# Redesigning an antibody Fv against Sulfurisphaera tokodaii GlmS

The target was glutamine--fructose-6-phosphate aminotransferase (GlmS) from Sulfurisphaera tokodaii.

Target sequence: VIEEIKNAERVIVIGAGTSYHAGLYFSIELNRLGINSLPVIASEYYNVRSKKGDLVFAISQSGETIDVLQGIRMMRNSGAKIISLTNVIESAIARESDYKIYMRAGPEIGVAATKTFTTQLASILFILSVLKKENLKKMEK

Starting Fv, with heavy (H:) and light (L:) chains each numbered sequentially: VH: QLQLQESGPGLVKPSETLTLTCTVSGGSISSRSYYWVWIRQPPGKGLEWIGHIYYSGRTNYNPSLKSRVTVSVDTSKNQFSLKLNSVAATDTALYYCARLDYGDSGSAFDIWGQGTLVTVSS VL: QSALTQPASVSGSPGQSITISCTGTSSDVGSYNLVSWYQQHPGKAPELMIYKVSNRPSGVSDRFSGSKSGNTASLTISGLQAEDEADYYCSSYAGSYTWVFGGGTKLTVL

Backbone model:
């Protein structure tokens, strides 16, 4: 997953509602790291023209957000690869993704009482921390 | 707080066009999180999804009705509308407008209007 | 004709539990975790009771629960009360921005 993000010509980050705001933060931080990124409101996916070389980072806690699902279907048909960030194994979005990141792999204990946004941010921060660490190693060379 | 209210004629003649309007109050129809929906219920029968519209004008329709249905939105009036062409007696129903939450927290018809009865009769 | 199959009626006595089934296909109930349930009292609009298979909106009693197995979703009402007497409809996403409803189930509280 990290290599896919680093090698993408553009990282399109798609989400609905609070997932869009988590994706906006991710996209801003990716651009700060020198990775070309575009945040997309899921209900407006039809305004985005994707192509081979694009990587789509799809954020959906349930893995069933309809506008996200339809957006990744369109973008995959245009040659993009899909990474999903979900909390549900075998959800529709996960099944249709090339790469899958699960926020929670088992029963929700304690975390189910927290905000979906907080869980998404934690996953995003972890990805960013790995990218920042790899970016520092690259600059040392 | 957000409310939906259907309006339109209660009687329509066969072969004519049924036109209904739904007024959104207590909130804006211009939302990136919601779709605006028409659903009907023939007397004594179940619910049938007709179609829905996003505030920018994008629509989706029930395939069984698609050839006769047009849904439109007027954001300046905070309204959306249904046109059903070439009505017949089988189109007699209680017509509801509703809100569909397409967000991660939703994906259901969470707010409904009171419904308006439309009778198709000579 | 409804795309989802529900029993025409179910009944139970106060305090009992009942279950209403909603059977679809692999292209709707079986493909998506997007089943919702609606309660409709006579002369009233439907009210959302369960969404995304098992979630309750704020204000809906925890006596209402939902589940799904394969192509069949279920609504369970525990501790039946007189006010639960109503019609119940399931709905499922069916792909390509389309939605389907069940034919409805009349619940009678004896």
């Amino acid at each position: 997953v990290i290599e896919e993000i680093k090698n993408a010509e553009r990282v399109i980050v798609i989400g609905a509602g609070t997932s869009y705001h988590a994706g906006l933060y991710f996209s801003i931080e990716l651009n700060r790291l020198g990775i070309n990124s575009l945040p997309v409101i899921a209900s407006e996916y039809y305004n985005v023209r994707s192509k081979k070389g694009d990587l789509v980072f799809a954020i959906s806690q349930s893995g069933e957000t309809i506008d996200v699902l339809q957006g990744i279907r369109m973008m995959r048909n245009s040659g993009a690869k899909i990474i999903s960030l979900t909390n549900v194994i075998e959800s529709a979005i996960a099944r249709e993704s090339d790469y899958k990141i699960y926020m929670r792999a088992g029963p929700e204990i304690g975390v189910a009482a927290t905000k979906t946004f907080t869980t998404q941010l934690a996953s995003i921060l972890f990805i960013l921390s790995v990218l920042k660490k790899e970016n520092l190693k690259k600059m040392e060379k | 707080q957000l409310q939906l209210q259907e309006s339109g004629p209660g009687l329509v003649k066969p072969s004519e066009t049924l036109t209904l309007t739904c007024t959104v109050s207590g909130g804006s129809i211009s939302s990136r999180s919601y779709y605006w929906v028409w659903i009907r219920q023939p007397p004594g029968k179940g619910l049938e999804w007709i179609g829905h519209i996003y505030y920018s004008g994008r629509t989706n329709y029930n395939p069984s009705l698609k050839s006769r249905v047009t849904v439109s939105v007027d954001t300046s009036k905070n309204q959306f509308s249904l046109k059903l062409n070439s009505v017949a007696a089988t189109d007699t129903a209680l017509y509801y407008c509703a809100r569909l939450d397409y967000g991660d927290s939703g994906s259901a018809f969470d707010i409904w209007g009171q419904g308006t009865l439309v009778t198709v009769s000579s | 004709q409804s795309a989802l199959t529900q029993p025409a009626s179910v009944s139970g006595s106060p305090g009992q539990s009942i279950t209403i089934s909603c059977t679809g296909t692999s292209s709707d109930v079986g493909s998506y975790n997007l089943v919702s349930w609606y309660q409709q009292h006579p002369g009233k609009a439907p009210e959302l009771m369960i969404y995304k298979v098992s979630n309750r909106p704020s204000g809906v009693s925890d006596r209402f629960s939902g589940s799904k197995s394969g192509n069949t979703a279920s609504l369970t009402i525990s501790g039946l009360q007189a006010e639960d007497e109503a019609d119940y409809y399931c709905s499922s996403y069916a792909g390509s921005y389309t939605w389907v409803f069940g034919g409805g189930t009349k619940l009678t509280v004896l």

All structures here were modeled, and every binding effect is a prediction rather than a measurement.

## Design 1: H:R32->T and H:Y54->S

Swapping in H:T32 and H:S54 left predicted affinity about level with the starting Fv, which remained the reference. H:T32 kept a backbone hydrogen bond to target S43 but lost arginine's packing against I41 and E44. H:S54 gave up tyrosine's hydrogen bonds and packing with target S43 and E44. New bonds from CDR-H3 to target I66 and Q120 may have compensated.

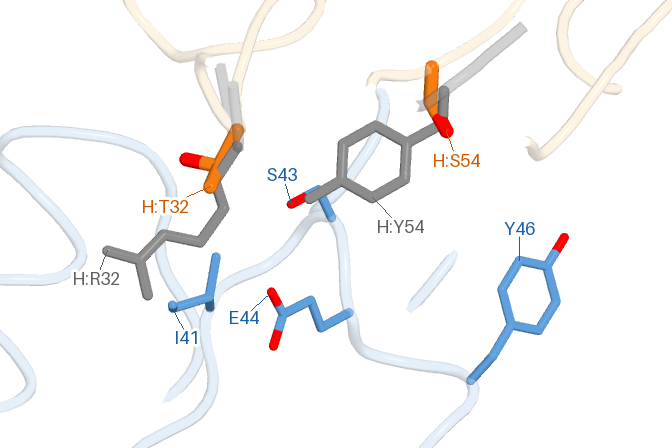
H:R32->T and H:Y54->S, with old side chains in gray, new ones in orange, and target I41, S43, E44 and Y46 in blue. Dashes in these pictures mark polar contacts in a single prediction; the description keeps to bonds found in a majority of the models.

## Design 2: H:L100->T and L:L34->F

With H:T100 and L:F34, predicted affinity was slightly higher, and this became the reference. In CDR-L1, phenylalanine covered target E64 and I66 as leucine had, and also reached T65. Neither residue at H:100, in CDR-H3, touched the target consistently. This pair alone could not show which swap helped.

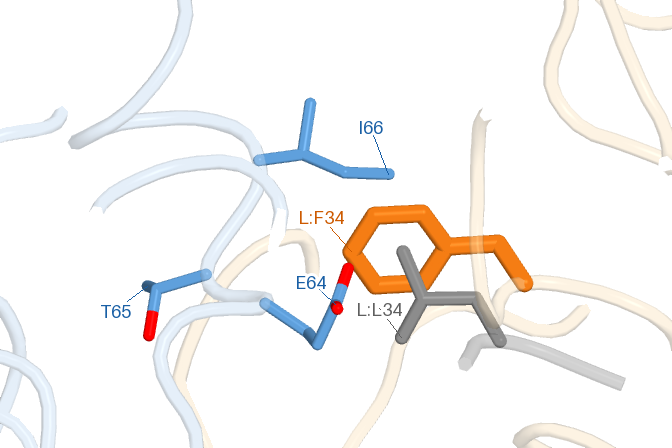
L:L34->F beside target E64, T65 and I66.

## Design 3: H:Y35->R and L:Y97->V

Introducing H:R35 and L:V97 gave far lower predicted affinity, so both were dropped. The original tyrosines, in CDR-H1 and CDR-L3, had each hydrogen-bonded to target D67, and L:Y97 had also rested against target Y45, I66 and Q70. The new complex could not be modeled reliably, so disruption around D67 is only a plausible explanation.

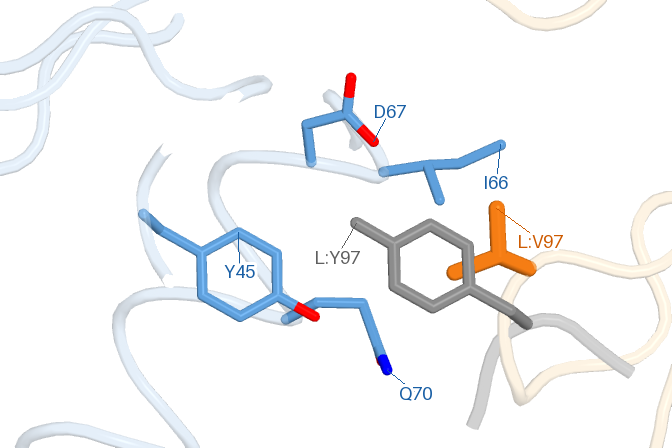
L:Y97->V with target Y45, I66, D67 and Q70.

## Design 4: H:H52->N and L:F34->L

Predicted affinity was higher when H:N52 accompanied a return to L:L34, making this the reference. Position H:52, in CDR-H2, had no stable target contact before or after. Leucine let go of target T65 but held E64 and I66, while neighboring L:N33 gained a backbone hydrogen bond to target E64. The smaller side chain may have let the loop settle better.

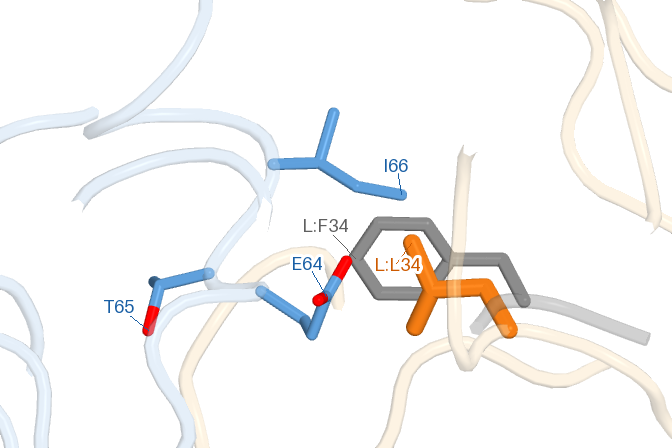
L:F34->L beside target E64, T65 and I66.

## Design 5: H:G103->L and L:S31->Q

The combination of H:L103 and L:Q31 lowered predicted affinity and was discarded. Glutamine preserved serine's backbone bond to target R95. Leucine pressed against target A16, which glycine had only grazed, but adjacent H:Y102 lost its backbone bond to target I66. Extra bulk may have shifted CDR-H3, though neither swap was tested alone.

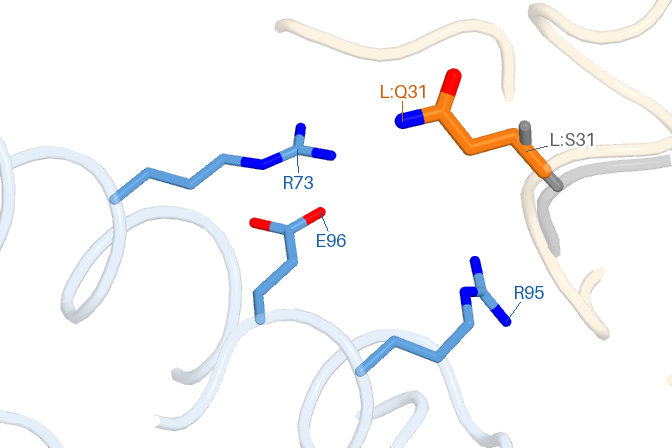
L:S31->Q near target R73, R95 and E96.

## Design 6: L:S31->Y and L:L34->R

Placing L:Y31 and L:R34 in CDR-L1 barely moved predicted affinity, and the reference stood. Tyrosine kept the backbone bond to target R95, packed against that residue and hydrogen-bonded to E96. Arginine stayed against target I66 but traded packing on E64 for a bond to its backbone. Meanwhile H:D104 lost bonds to target Q61 and S62, perhaps offsetting the gains.

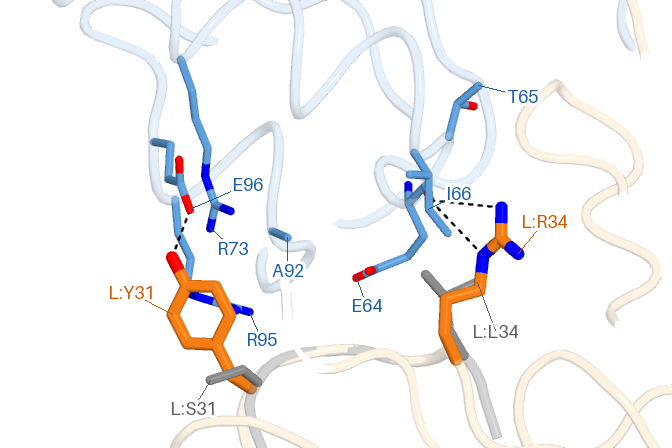
L:S31->Y and L:L34->R with target residues including E64, I66, R95 and E96.

## Design 7: H:N52->H and H:D104->E

Restoring H:H52 alongside H:E104 brought slightly higher predicted affinity, and both were carried forward. Histidine again made no lasting target contact. In CDR-H3, the longer glutamate kept hydrogen bonds to target S62, T65 and the Q61 backbone, added one to S60, and packed against S60 and Q61. A carboxylate suits this cluster of hydroxyl and backbone donors.

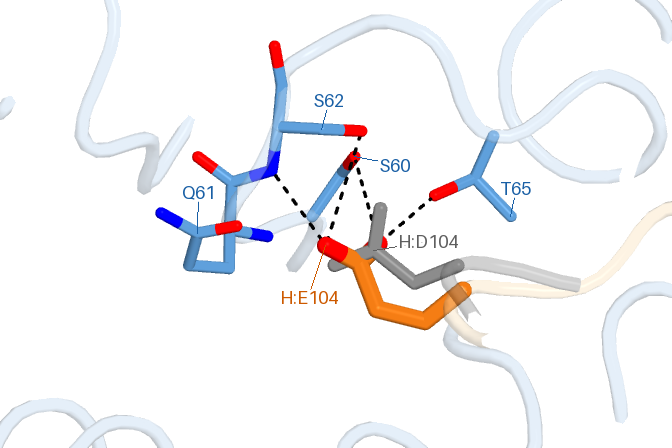
H:D104->E among target S60, Q61, S62 and T65.

## Design 8: H:E104->D

Predicted affinity was essentially unchanged on returning to H:D104 alone, so the reference kept glutamate. Aspartate lost target S60 and Q61 but still bonded to S62 and T65, suggesting that either acid would serve.

This design differed from the start only by H:L100->T, yet matched a reference that had improved repeatedly. That points to a benefit from H:T100, which direct contacts do not explain. It also differed from design 2 only at L:34, hinting that leucine suited that position better than phenylalanine.

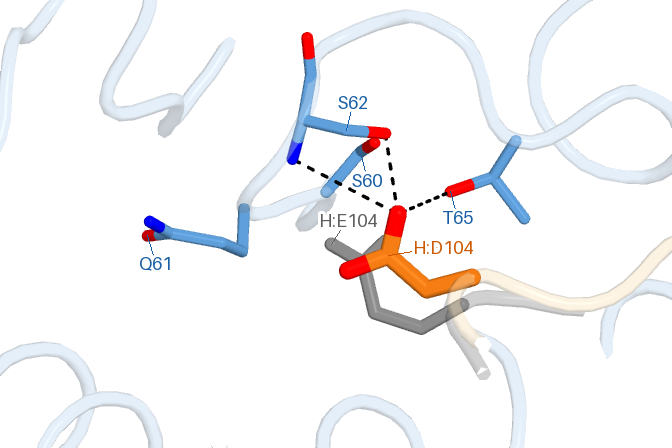
H:E104->D among target S60, Q61, S62 and T65.

## Design 9: H:S56->R and H:E104->D

Pairing H:R56 with H:D104 gave similar predicted affinity, leaving the reference in place. In CDR-H2, arginine formed a salt bridge with target E44, where the reference's serine had no steady partner. Aspartate held target Q61, S62 and T65 but not S60. Even new light-chain bonds to target E108 brought no net gain.

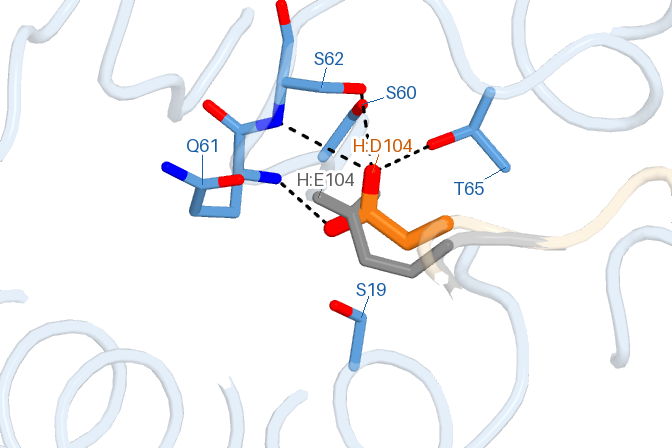
H:E104->D with target S19, S60, Q61, S62 and T65.

## Design 10: L:L34->K

Lysine at L:34 lowered predicted affinity and was not kept. It retained leucine's packing on target E64 and I66 and added a bond to the E64 backbone. Elsewhere, H:E104 lost its hold on target Q61, and H:R58 shifted from target S43 to Y45. A charge beside hydrophobic I66 may be costly; if so, the accompanying L:Y31 could have masked that cost for arginine in design 6.

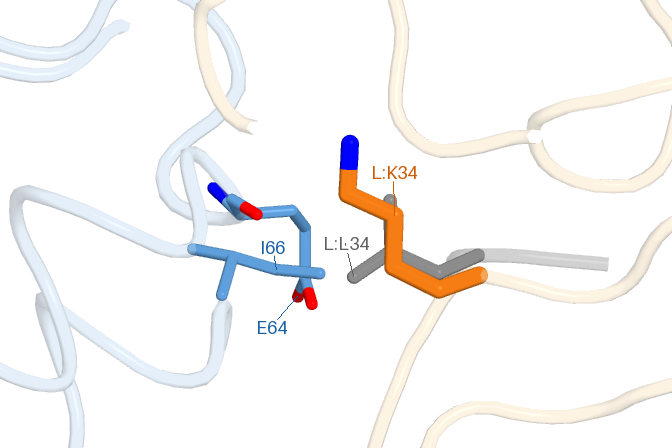
L:L34->K beside target E64 and I66.

## Design 11: H:S56->R

On its own, H:R56 left predicted affinity about the same, and the reference did not change. Unlike serine, it packed against target E44 and formed a salt bridge. Such bridges often yield little, because both charges must shed water to pair, and that may have applied here.

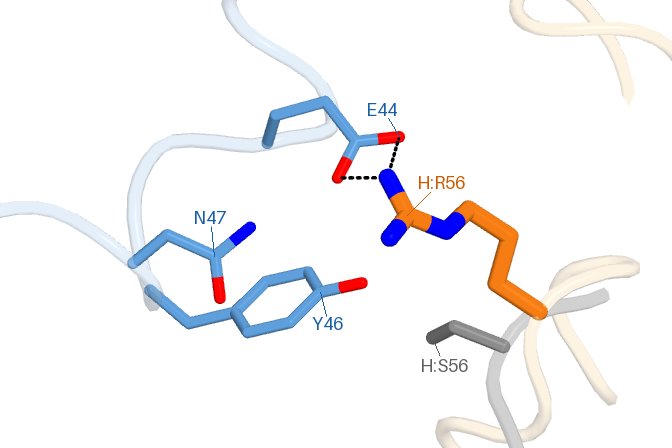
H:S56->R near target E44, Y46 and N47.

## Design 12: H:R32->Y, H:S33->T and H:S56->R

Together, H:Y32, H:T33 and H:R56 nudged predicted affinity higher and set a new reference. In CDR-H1, tyrosine kept arginine's contacts with target I41 and S43 and added packing against E44. Threonine brushed target A16 and G17, where serine had made no steady contact. H:R56 again paired with target E44, and H:R58 gained a salt bridge to target D67. Since H:R56 alone had been neutral, the slight gain probably needed one or both CDR-H1 swaps.

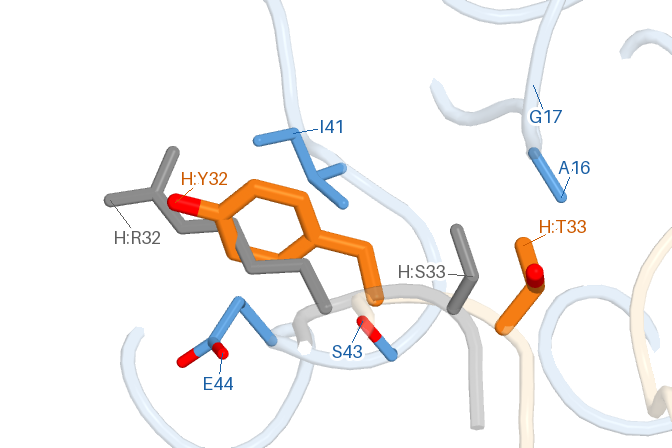
H:R32->Y and H:S33->T with target A16, G17, I41, S43 and E44.

## Design 13: H:E104->D

In this background, H:D104 made no appreciable difference to predicted affinity, and glutamate stayed. Aspartate bonded to target S62 instead of S60 while retaining Q61 and T65. Again, the site seemed to accept either length of acid.

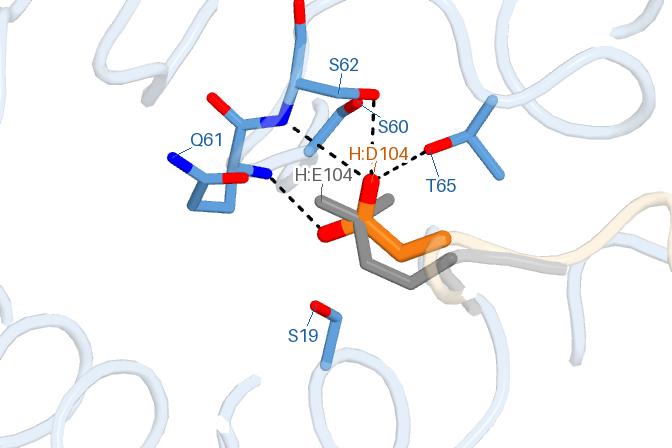
H:E104->D near target S19, S60, Q61, S62 and T65.

## Design 14: H:Y54->D and L:Y32->L

Predicted affinity was far lower with H:D54 and L:L32, and neither was retained. Aspartate lost tyrosine's contacts with target S43 and E44. In CDR-L1, leucine only skimmed target L69, A92 and R73, where tyrosine had packed or hydrogen-bonded. H:Y35 also lost target D67. Because serine at H:54 had been tolerated in design 1, repulsion from target E44 or loss of the light-chain ring seems likelier than loss of H:Y54 alone.

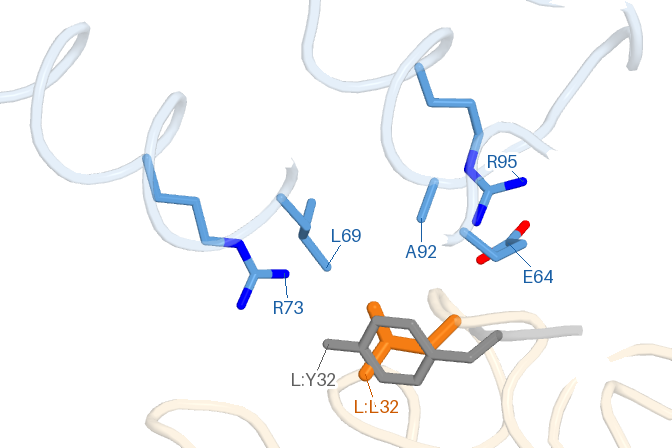
L:Y32->L with target E64, L69, R73, A92 and R95.

## The final design

Design 12 was the best overall, carrying H:R32->Y, H:S33->T, H:S56->R, H:L100->T and H:D104->E with the original light chain. Its predicted affinity was far higher than the start's, and its interface was modeled with moderate confidence.

Final sequence: VH: QLQLQESGPGLVKPSETLTLTCTVSGGSISSYTYYWVWIRQPPGKGLEWIGHIYYRGRTNYNPSLKSRVTVSVDTSKNQFSLKLNSVAATDTALYYCARTDYGESGSAFDIWGQGTLVTVSS VL: QSALTQPASVSGSPGQSITISCTGTSSDVGSYNLVSWYQQHPGKAPELMIYKVSNRPSGVSDRFSGSKSGNTASLTISGLQAEDEADYYCSSYAGSYTWVFGGGTKLTVL

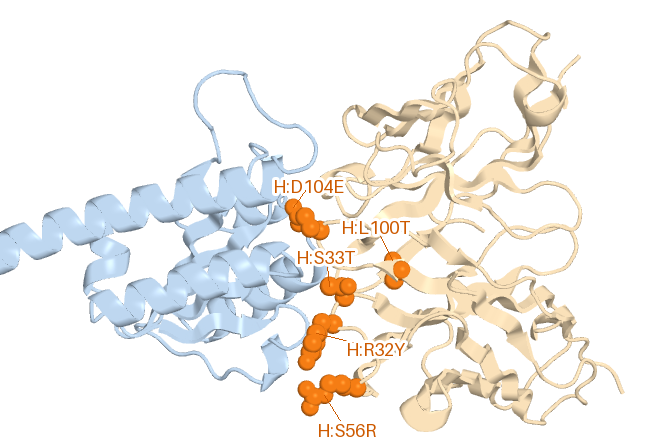
The final complex, with the target in pale blue, the binder in pale orange and side chains changed from the start as orange spheres.

## What this target wants

The predictions favored a largely aromatic surround for target I66, supplied by H:Y102, L:Y93, L:Y97, L:W99 and L:L34. Nearby, they favored tyrosines at H:35 and L:97 bonding to target D67, and at L:32 against target L69, R73 and A92, although these were only replaced in paired swaps.

Either acid at H:104 suited the polar site spanning target S60 to T65, and threonine at H:100 appeared to help indirectly. Around target I41 to E44, H:Y32 with H:T33 and H:R56 was modestly preferred.

The predictions argued against lysine at L:34 and, less certainly, bulk at H:103 or an acid at H:54. An extra hydrogen bond or salt bridge was often not enough to raise predicted affinity.